# Designing a minibinder against a DUF4031 domain-containing protein

The target is a DUF4031 domain-containing protein.

Target sequence: MAVYVDDMKWPFKGMVMCHMLADTTEELHAMAALLGMERRWVQYPGTPKEHYDIPMQRRVLAVEAGAIEVNWRFVVGLIRSRRDDAT

Starting binder: QSMEEIIEKMKRRAREHLRKYGIDPSDEELDRAYNRLKDKETRRALDRFGSDYSPEEIQNFIGFQIVTYFVL

Predicted complex (target, then binder):
Amino acid sequence: MAVYVDDMKWPFKGMVMCHMLADTTEELHAMAALLGMERRWVQYPGTPKEHYDIPMQRRVLAVEAGAIEVNWRFVVGLIRSRRDDAT
Amino acid sequence: QSMEEIIEKMKRRAREHLRKYGIDPSDEELDRAYNRLKDKETRRALDRFGSDYSPEEIQNFIGFQIVTYFVL
């Protein structure tokens, strides 16, 4: 079971944003809570795309807590795999 | 700087980011994504980041959501 942080880099108000996903909803929300994020900030809850938008400061903390750094193509593959499993 | 100019600058930035991922939506596709996302993502940005962000910063956040929409 793992949490993933991608390599997107979107500058926003002095931060740089990326995405955080996980193998399970429970792992995703547990990591988000550890990072001081609120559950209501989750994007696309209950879908294969379920994720949080996170800034680089939180990304560093996520990696220190065991999140795996992945590229963009890995994230697309994860989401595609989830759609197949949900059928 | 007008709101329309802010939005068009954001769309150009989103297009630049998408091209890095090999994605090149038409103007119509980009406009549809913006219109689909703008109200929800404005509300989410204000809830998460507070009302002390400028309109330009809010539009920039919507740009991030557009890129996410096309790639994920």

Every structure and binding outcome here comes from computation, and none from experiment.

## 1. T68Q

The T68Q mutant is predicted to bind less tightly than the starting design, which remains the incumbent. Thr68, in the binder's third helix, rests against target His19 and hydrogen-bonds to it. Glutamine keeps that pairing and adds hydrogen bonds to target Gln43, His51 and Asp53, while binder Leu72 loses touch with target Val75. The added bonds may not repay the cost of stripping water from a longer polar side chain and fitting it in.

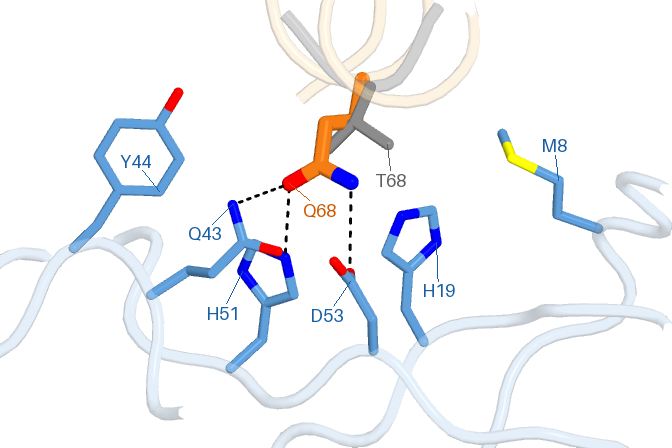
T68Q with the old side chain in gray, the new one in orange, and target residues including His19, Gln43, His51 and Asp53 in blue. Throughout, dashed lines are the polar contacts of just the one model drawn; a bond that most other predictions lack is treated as absent in the text.

## 2. V71M

V71M leaves the binder's modelled hold on the target tighter than the incumbent's. Near the end of helix 3, binder Val71 touches target Trp72. Methionine keeps that contact, reaches target Met8 and makes a backbone hydrogen bond to target Trp72, although binder Tyr21 gives up its own contact with Met8. A longer, flexible nonpolar chain plausibly bridges these hydrophobic residues better than valine can. V71M is carried forward.

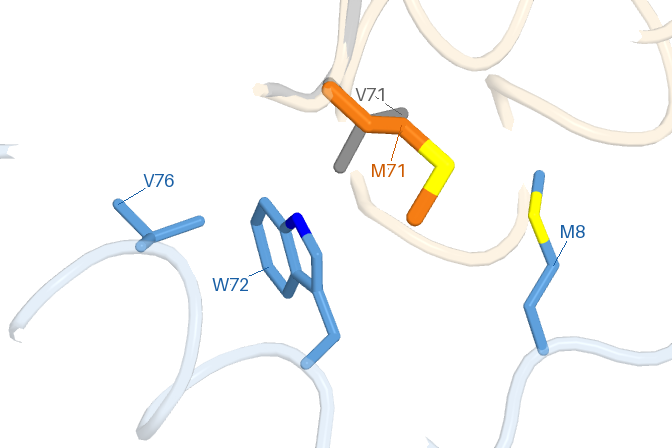
V71M beside target Met8, Trp72 and Val76.

## 3. R44M

R44M is predicted to favor complex formation, and it joins the incumbent. Arg44 in binder helix 2 hydrogen-bonds to target Gln43 and to the backbone of target Arg40, Trp41 and Val42. Methionine trades all that for packing against Trp41. Its neighbors pick up polar work: binder Lys40 now bonds to target Gln43, and binder Asp47 to target Trp41. The gain may come from covering the indole ring with a nonpolar chain, from those new bonds, or from both.

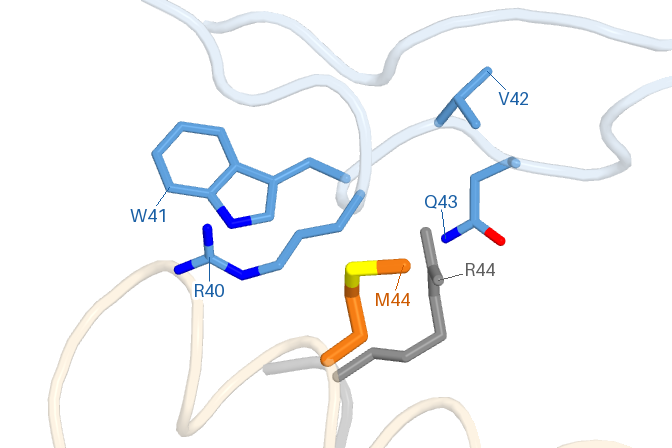
R44M with target Arg40, Trp41, Val42 and Gln43.

## 4. Y21K

With Y21K, predicted affinity stays about where it is, so the incumbent keeps tyrosine. Tyr21 in binder helix 1 lies against target Trp72, and lysine does too, presumably through its hydrocarbon stem. Binder Met71 loses target Met8, while binder Leu72 exchanges target Val75 for Lys49 and a backbone hydrogen bond to Arg83. An aromatic ring seems dispensable at position 21.

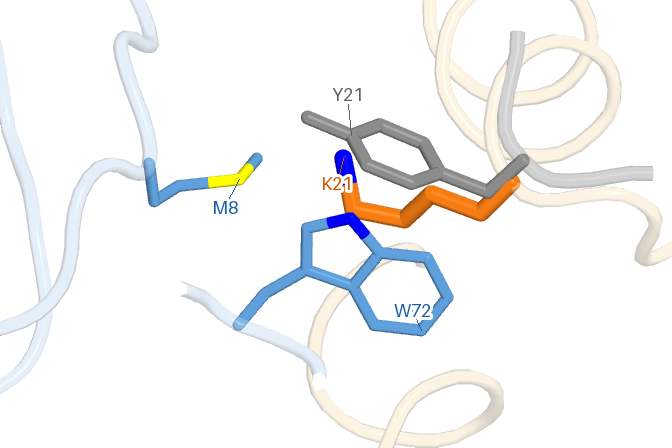
Y21K near target Met8 and Trp72.

## 5. L37A

The thing to know about L37A is that it weakens the computed interaction. Leu37 in binder helix 2 only grazes target Tyr44, and alanine makes no lasting target contact. Elsewhere, binder Asp52 gains a backbone hydrogen bond to target Lys13, and binder Leu72 meets target His51. These contacts don't explain the loss; leucine may help support the binder's own fold. Leu37 stays.

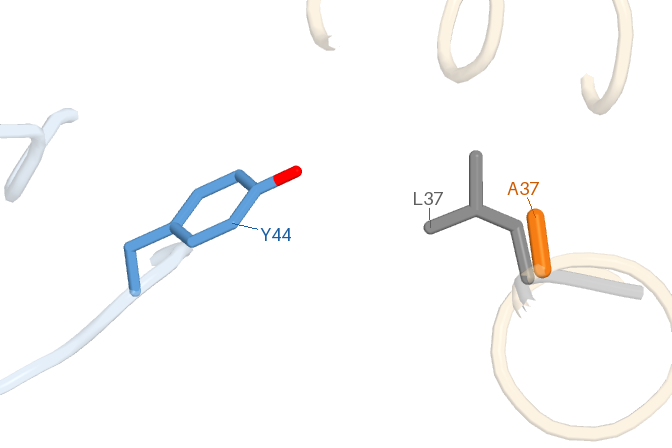
L37A and target Tyr44.

## 6. T68K

The T68K mutant is expected to bind less tightly than the incumbent and is set aside. Like threonine, lysine at this helix 3 position touches and hydrogen-bonds to target His19. It also engages target His51 and forms a salt bridge with target Asp53, as binder Leu72 swaps target Val75 for a backbone bond to Arg83. Pulling a charge out of water is costly even with a partner waiting, and the long chain may crowd the site.

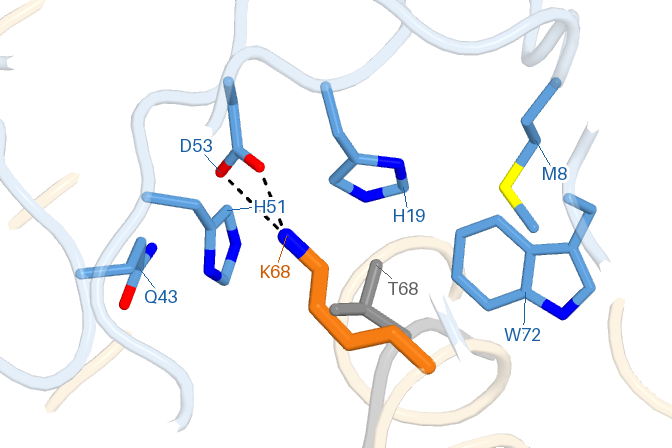
T68K among target residues including His19, His51 and Asp53.

## 7. T68N

T68N leaves the predicted grip on the target looser, so threonine is retained. Asparagine reproduces threonine's packing and hydrogen bond with target His19. Around it, binder His17 gains target Met8, binder Asn60 gains target Phe12, and binder Leu72 moves from target Val75 to Lys49. Since glutamine, lysine and asparagine all keep the His19 bond yet fare worse, threonine's compact, branched shape probably matters along with its hydroxyl.

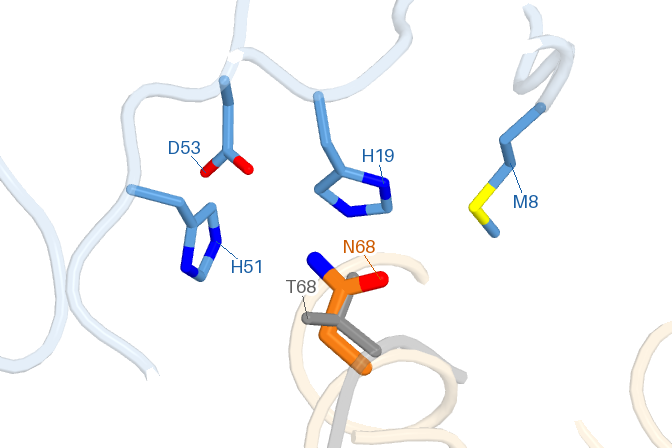
T68N with target Met8, His19, His51 and Asp53.

## 8. Q65K

Q65K is predicted to strongly disfavor complex formation. Gln65 in binder helix 3 hydrogen-bonds to target Gln43 and Asp53. Lysine still bonds to Gln43 and makes a salt bridge with Asp53, but binder Lys40 and Glu41 both lose their bonds to target Gln43. An amide can donate and accept hydrogen bonds, whereas lysine's side chain only donates, so the change probably upsets a shared polar network. The incumbent keeps Gln65.

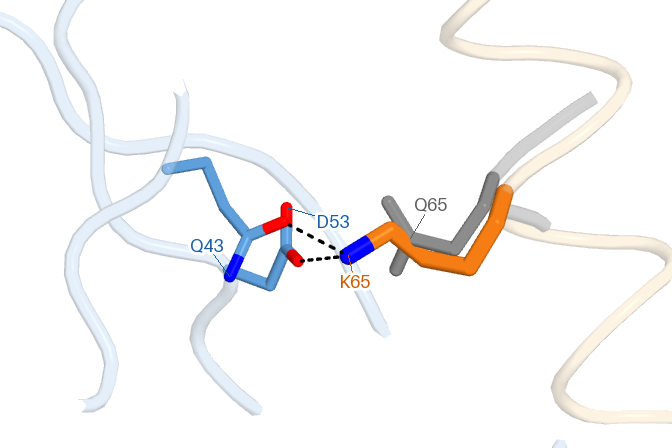
Q65K beside target Gln43 and Asp53.

## 9. L72W

With L72W, affinity is expected to stay roughly put. Leu72, the binder's last residue, sits just beyond helix 3 against target Val75 and Ile79. Tryptophan keeps these, spreads onto target His19, Leu21, Lys49 and His51, and adds a backbone hydrogen bond to target Arg83. The contacts don't reveal why this wider footprint earns nothing, though a chain end may be too mobile to profit. Leucine remains.

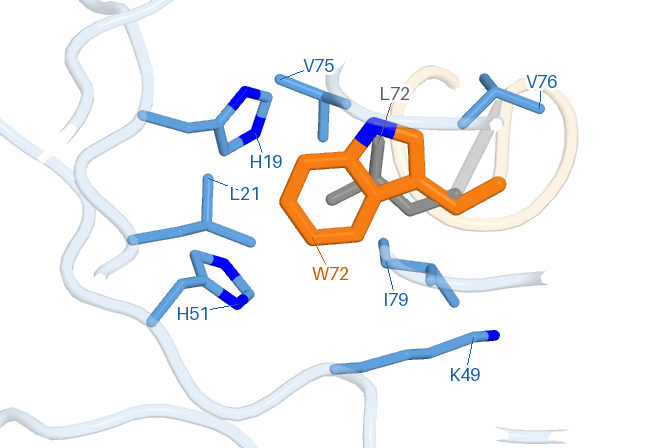
Binder L72W among target residues including His19, Lys49, His51, Val75 and Ile79.

## 10. F64Y

The main point about F64Y is that it weakens the modelled interaction, and it is dropped. Phe64 in binder helix 3 nestles among target Met8, Trp10, Met17, His19 and Asp53. Tyrosine keeps these neighbors and hydrogen-bonds to Asp53 and the backbone of target Cys18. Small packing shifts follow at binder His17, Asn60 and Leu72. The pocket may already fit phenylalanine closely, so that burying a hydroxyl costs more than its bonds return.

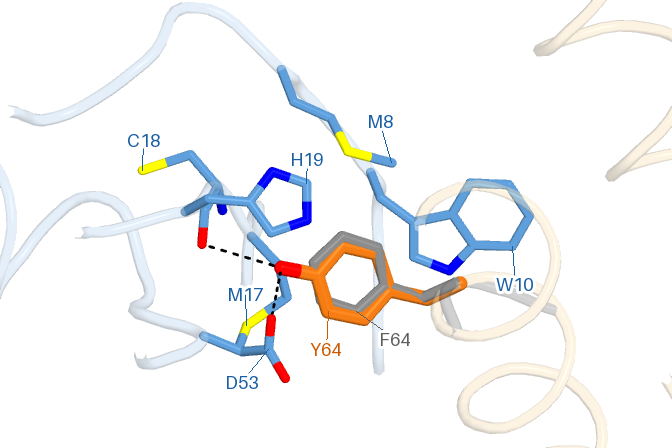
F64Y with target Met8, Trp10, Met17, Cys18, His19 and Asp53.

## 11. V67M

The V67M mutant should, by prediction, bind less tightly than the incumbent. Both side chains contact target Met8 and Trp10 from helix 3. With methionine, however, binder Phe64 loses target Met8 while binder Tyr21 gains it, and binder Asn60 loses its bond to the backbone of target Pro11. The extra bulk seems to displace useful neighbors without reaching anything new, so Val67 stays.

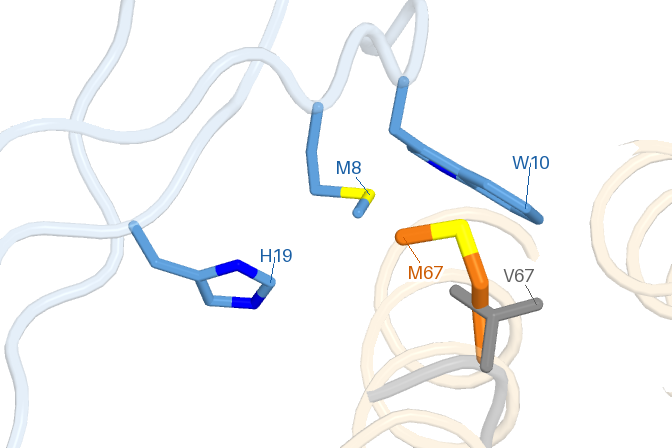
V67M near target Met8, Trp10 and His19.

## 12. M44L

M44L leaves the computed hold on the target much as it was. Leucine leans on target Trp41 from helix 2 just as methionine does. Read alongside the arginine originally here, this suggests that the position wants a medium-sized nonpolar side chain, with no special need for sulfur. The incumbent keeps Met44.

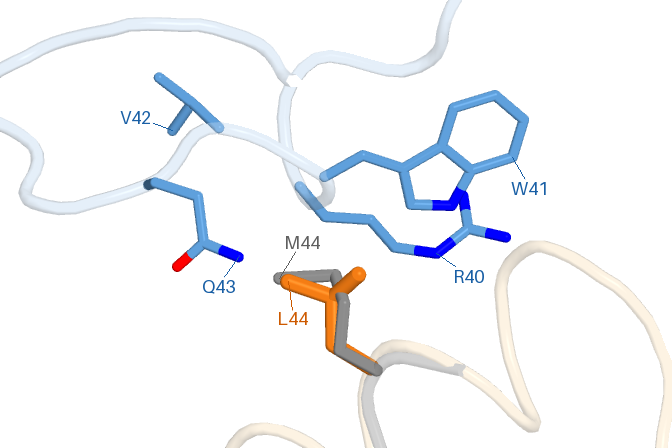
M44L alongside target Arg40, Trp41, Val42 and Gln43.

## 13. V67A

V67A is predicted to leave complex formation essentially unaffected and is not adopted. Alanine in helix 3 retains valine's contact with target Trp10 but no longer reaches target Met8, which binder His17 now touches. Binder Asp52 gains a backbone bond to target Lys13, and binder Leu72 slips off target Val75. Position 67 appears to tolerate shrinking better than growing, perhaps because a neighbor can cover the gap.

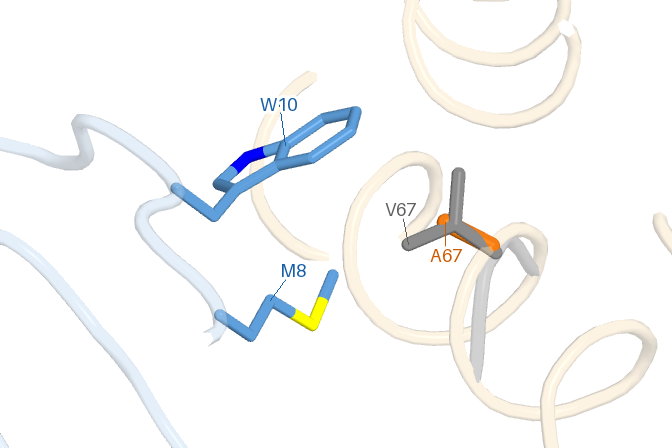
V67A beside target Met8 and Trp10.

## 14. F49L

With F49L, affinity is expected to decrease, so phenylalanine stays. Phe49 in binder helix 2 spans target Phe12 and Met15, whereas leucine reaches only Phe12. Binder Asn60 also gains contact with target Phe12 and loses its bond to the target Pro11 backbone. Being hydrophobic is apparently not enough here: a broad ring can pair with both an aromatic neighbor and a methionine.

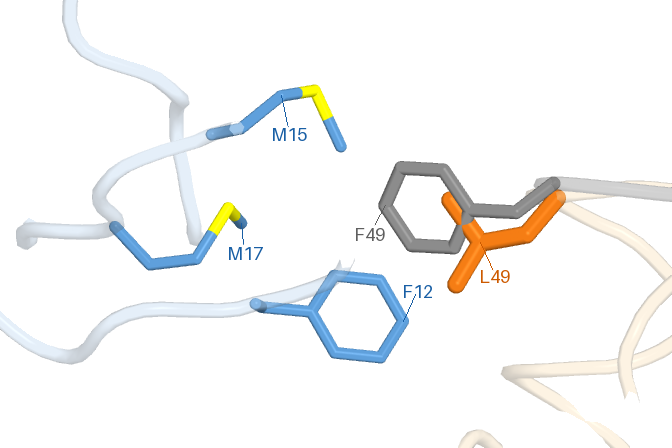
F49L with target Phe12, Met15 and Met17.

## 15. R13K

The upshot of R13K is that it leaves the predicted interaction about the same. Arg13 in binder helix 1 lies against target Trp10. Lysine does likewise and adds a hydrogen bond to the backbone of target Pro11, while binder Asn60 picks up target Phe12. Either long, positively charged chain seems a suitable partner for the indole ring. Arginine is kept.

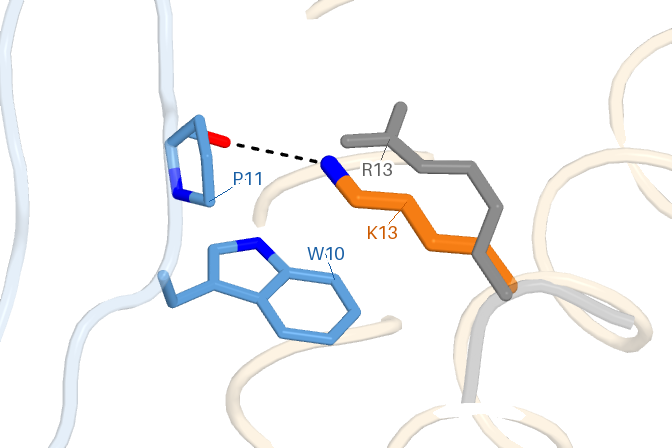
Binder R13K near target Trp10 and Pro11.

## 16. D47E

The D47E mutant is expected to bind about as well as the incumbent, which keeps aspartate. Asp47 in binder helix 2 forms a salt bridge with target Arg40 and a hydrogen bond with target Trp41. Glutamate preserves only the salt bridge, and binder Ile23 comes into contact with target Trp72. The negative charge may matter more than its exact reach, although no neutral replacement tests this.

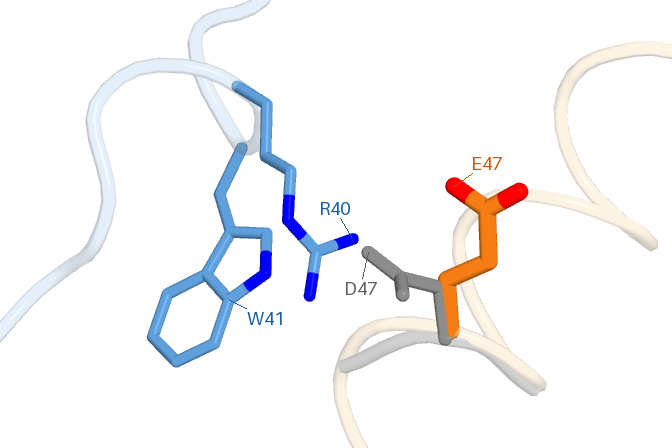
D47E beside target Arg40 and Trp41.

## 17. E41V

E41V leaves the modelled hold on the target far looser and is discarded. Glu41 in binder helix 2 hydrogen-bonds to target Gln43, while valine finds no stable partner on the target. Binder Lys40 and Gln65 also lose their bonds to Gln43, and binder Met44 shifts from target Trp41 onto Gln43. New contacts from binder Leu72 to target Lys49 and Arg83 don't compensate. As with Q65K, the size of the loss likely reflects damage to the whole network around target Gln43.

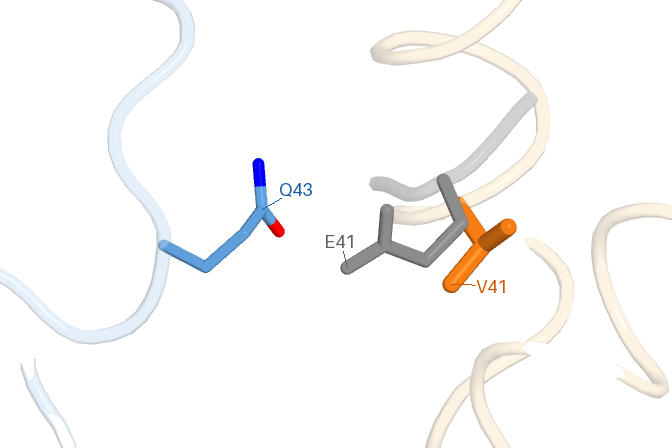
Binder E41V and target Gln43.

## 18. Y53L

Y53L is predicted to favor complex formation and becomes part of the incumbent. In the loop between binder helices 2 and 3, Tyr53 contacts target Phe12 and Lys13; leucine keeps only Lys13. Binder Asn60 gains target Phe12, binder Leu72 gains a backbone bond to target Arg83, and binder Glu57 loses its salt bridge with target Lys13. The contacts offer no clear reason for the improvement, though a smaller side chain may let the loop settle more comfortably.

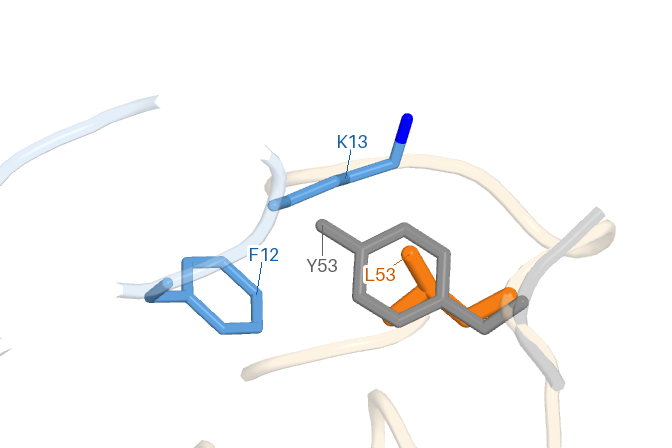
Binder Y53L with target Phe12 and Lys13.

## What this target wants from a binder

The best design overall carries R44M, Y53L and V71M. It is predicted to bind far better than the starting design, and its interface is modelled with confidence.

Final binder: QSMEEIIEKMKRRAREHLRKYGIDPSDEELDRAYNRLKDKETRMALDRFGSDLSPEEIQNFIGFQIVTYFML

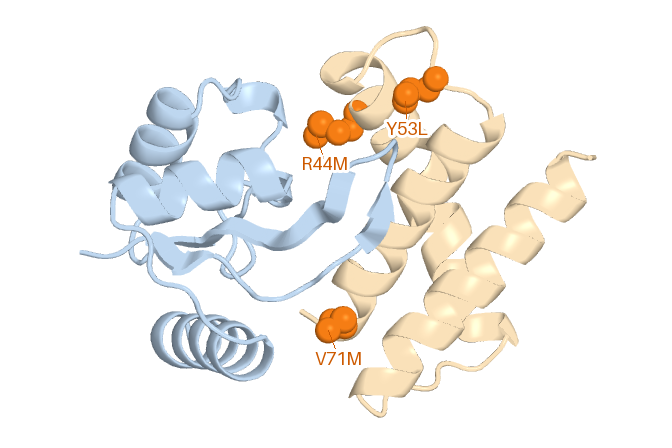
The final complex, with the target in pale blue, the binder in pale orange, and the side chains changed by R44M, Y53L and V71M as orange spheres.

The predictions favor, above all, an intact polar network in which binder Lys40, Glu41 and Gln65 bond to target Gln43, with Gln65 also reaching target Asp53. Keep the acid at 41 and the amide at 65, since replacing them brings the largest predicted losses.

Around that network, they favor nonpolar side chains matched to the space. On the binder, that means phenylalanine at 64 in the pocket by target Trp10 and Met17, and phenylalanine at 49 across target Phe12 and Met15. It also means methionine or leucine at 44 against target Trp41, methionine at 71 across target Met8 and Trp72, and leucine over tyrosine at 53. Binder position 67 does best staying small, and 68 as threonine against target His19. Binder positions 13, 21, 47 and 72 tolerate the alternatives tried without benefiting.

The predictions argue against extra bulk at binder positions 67 and 68, a hydroxyl on the ring at 64, and trimming Leu37 or Phe49. They also warn against judging a change by its new hydrogen bonds or salt bridges, which here repeatedly accompany weaker predicted binding.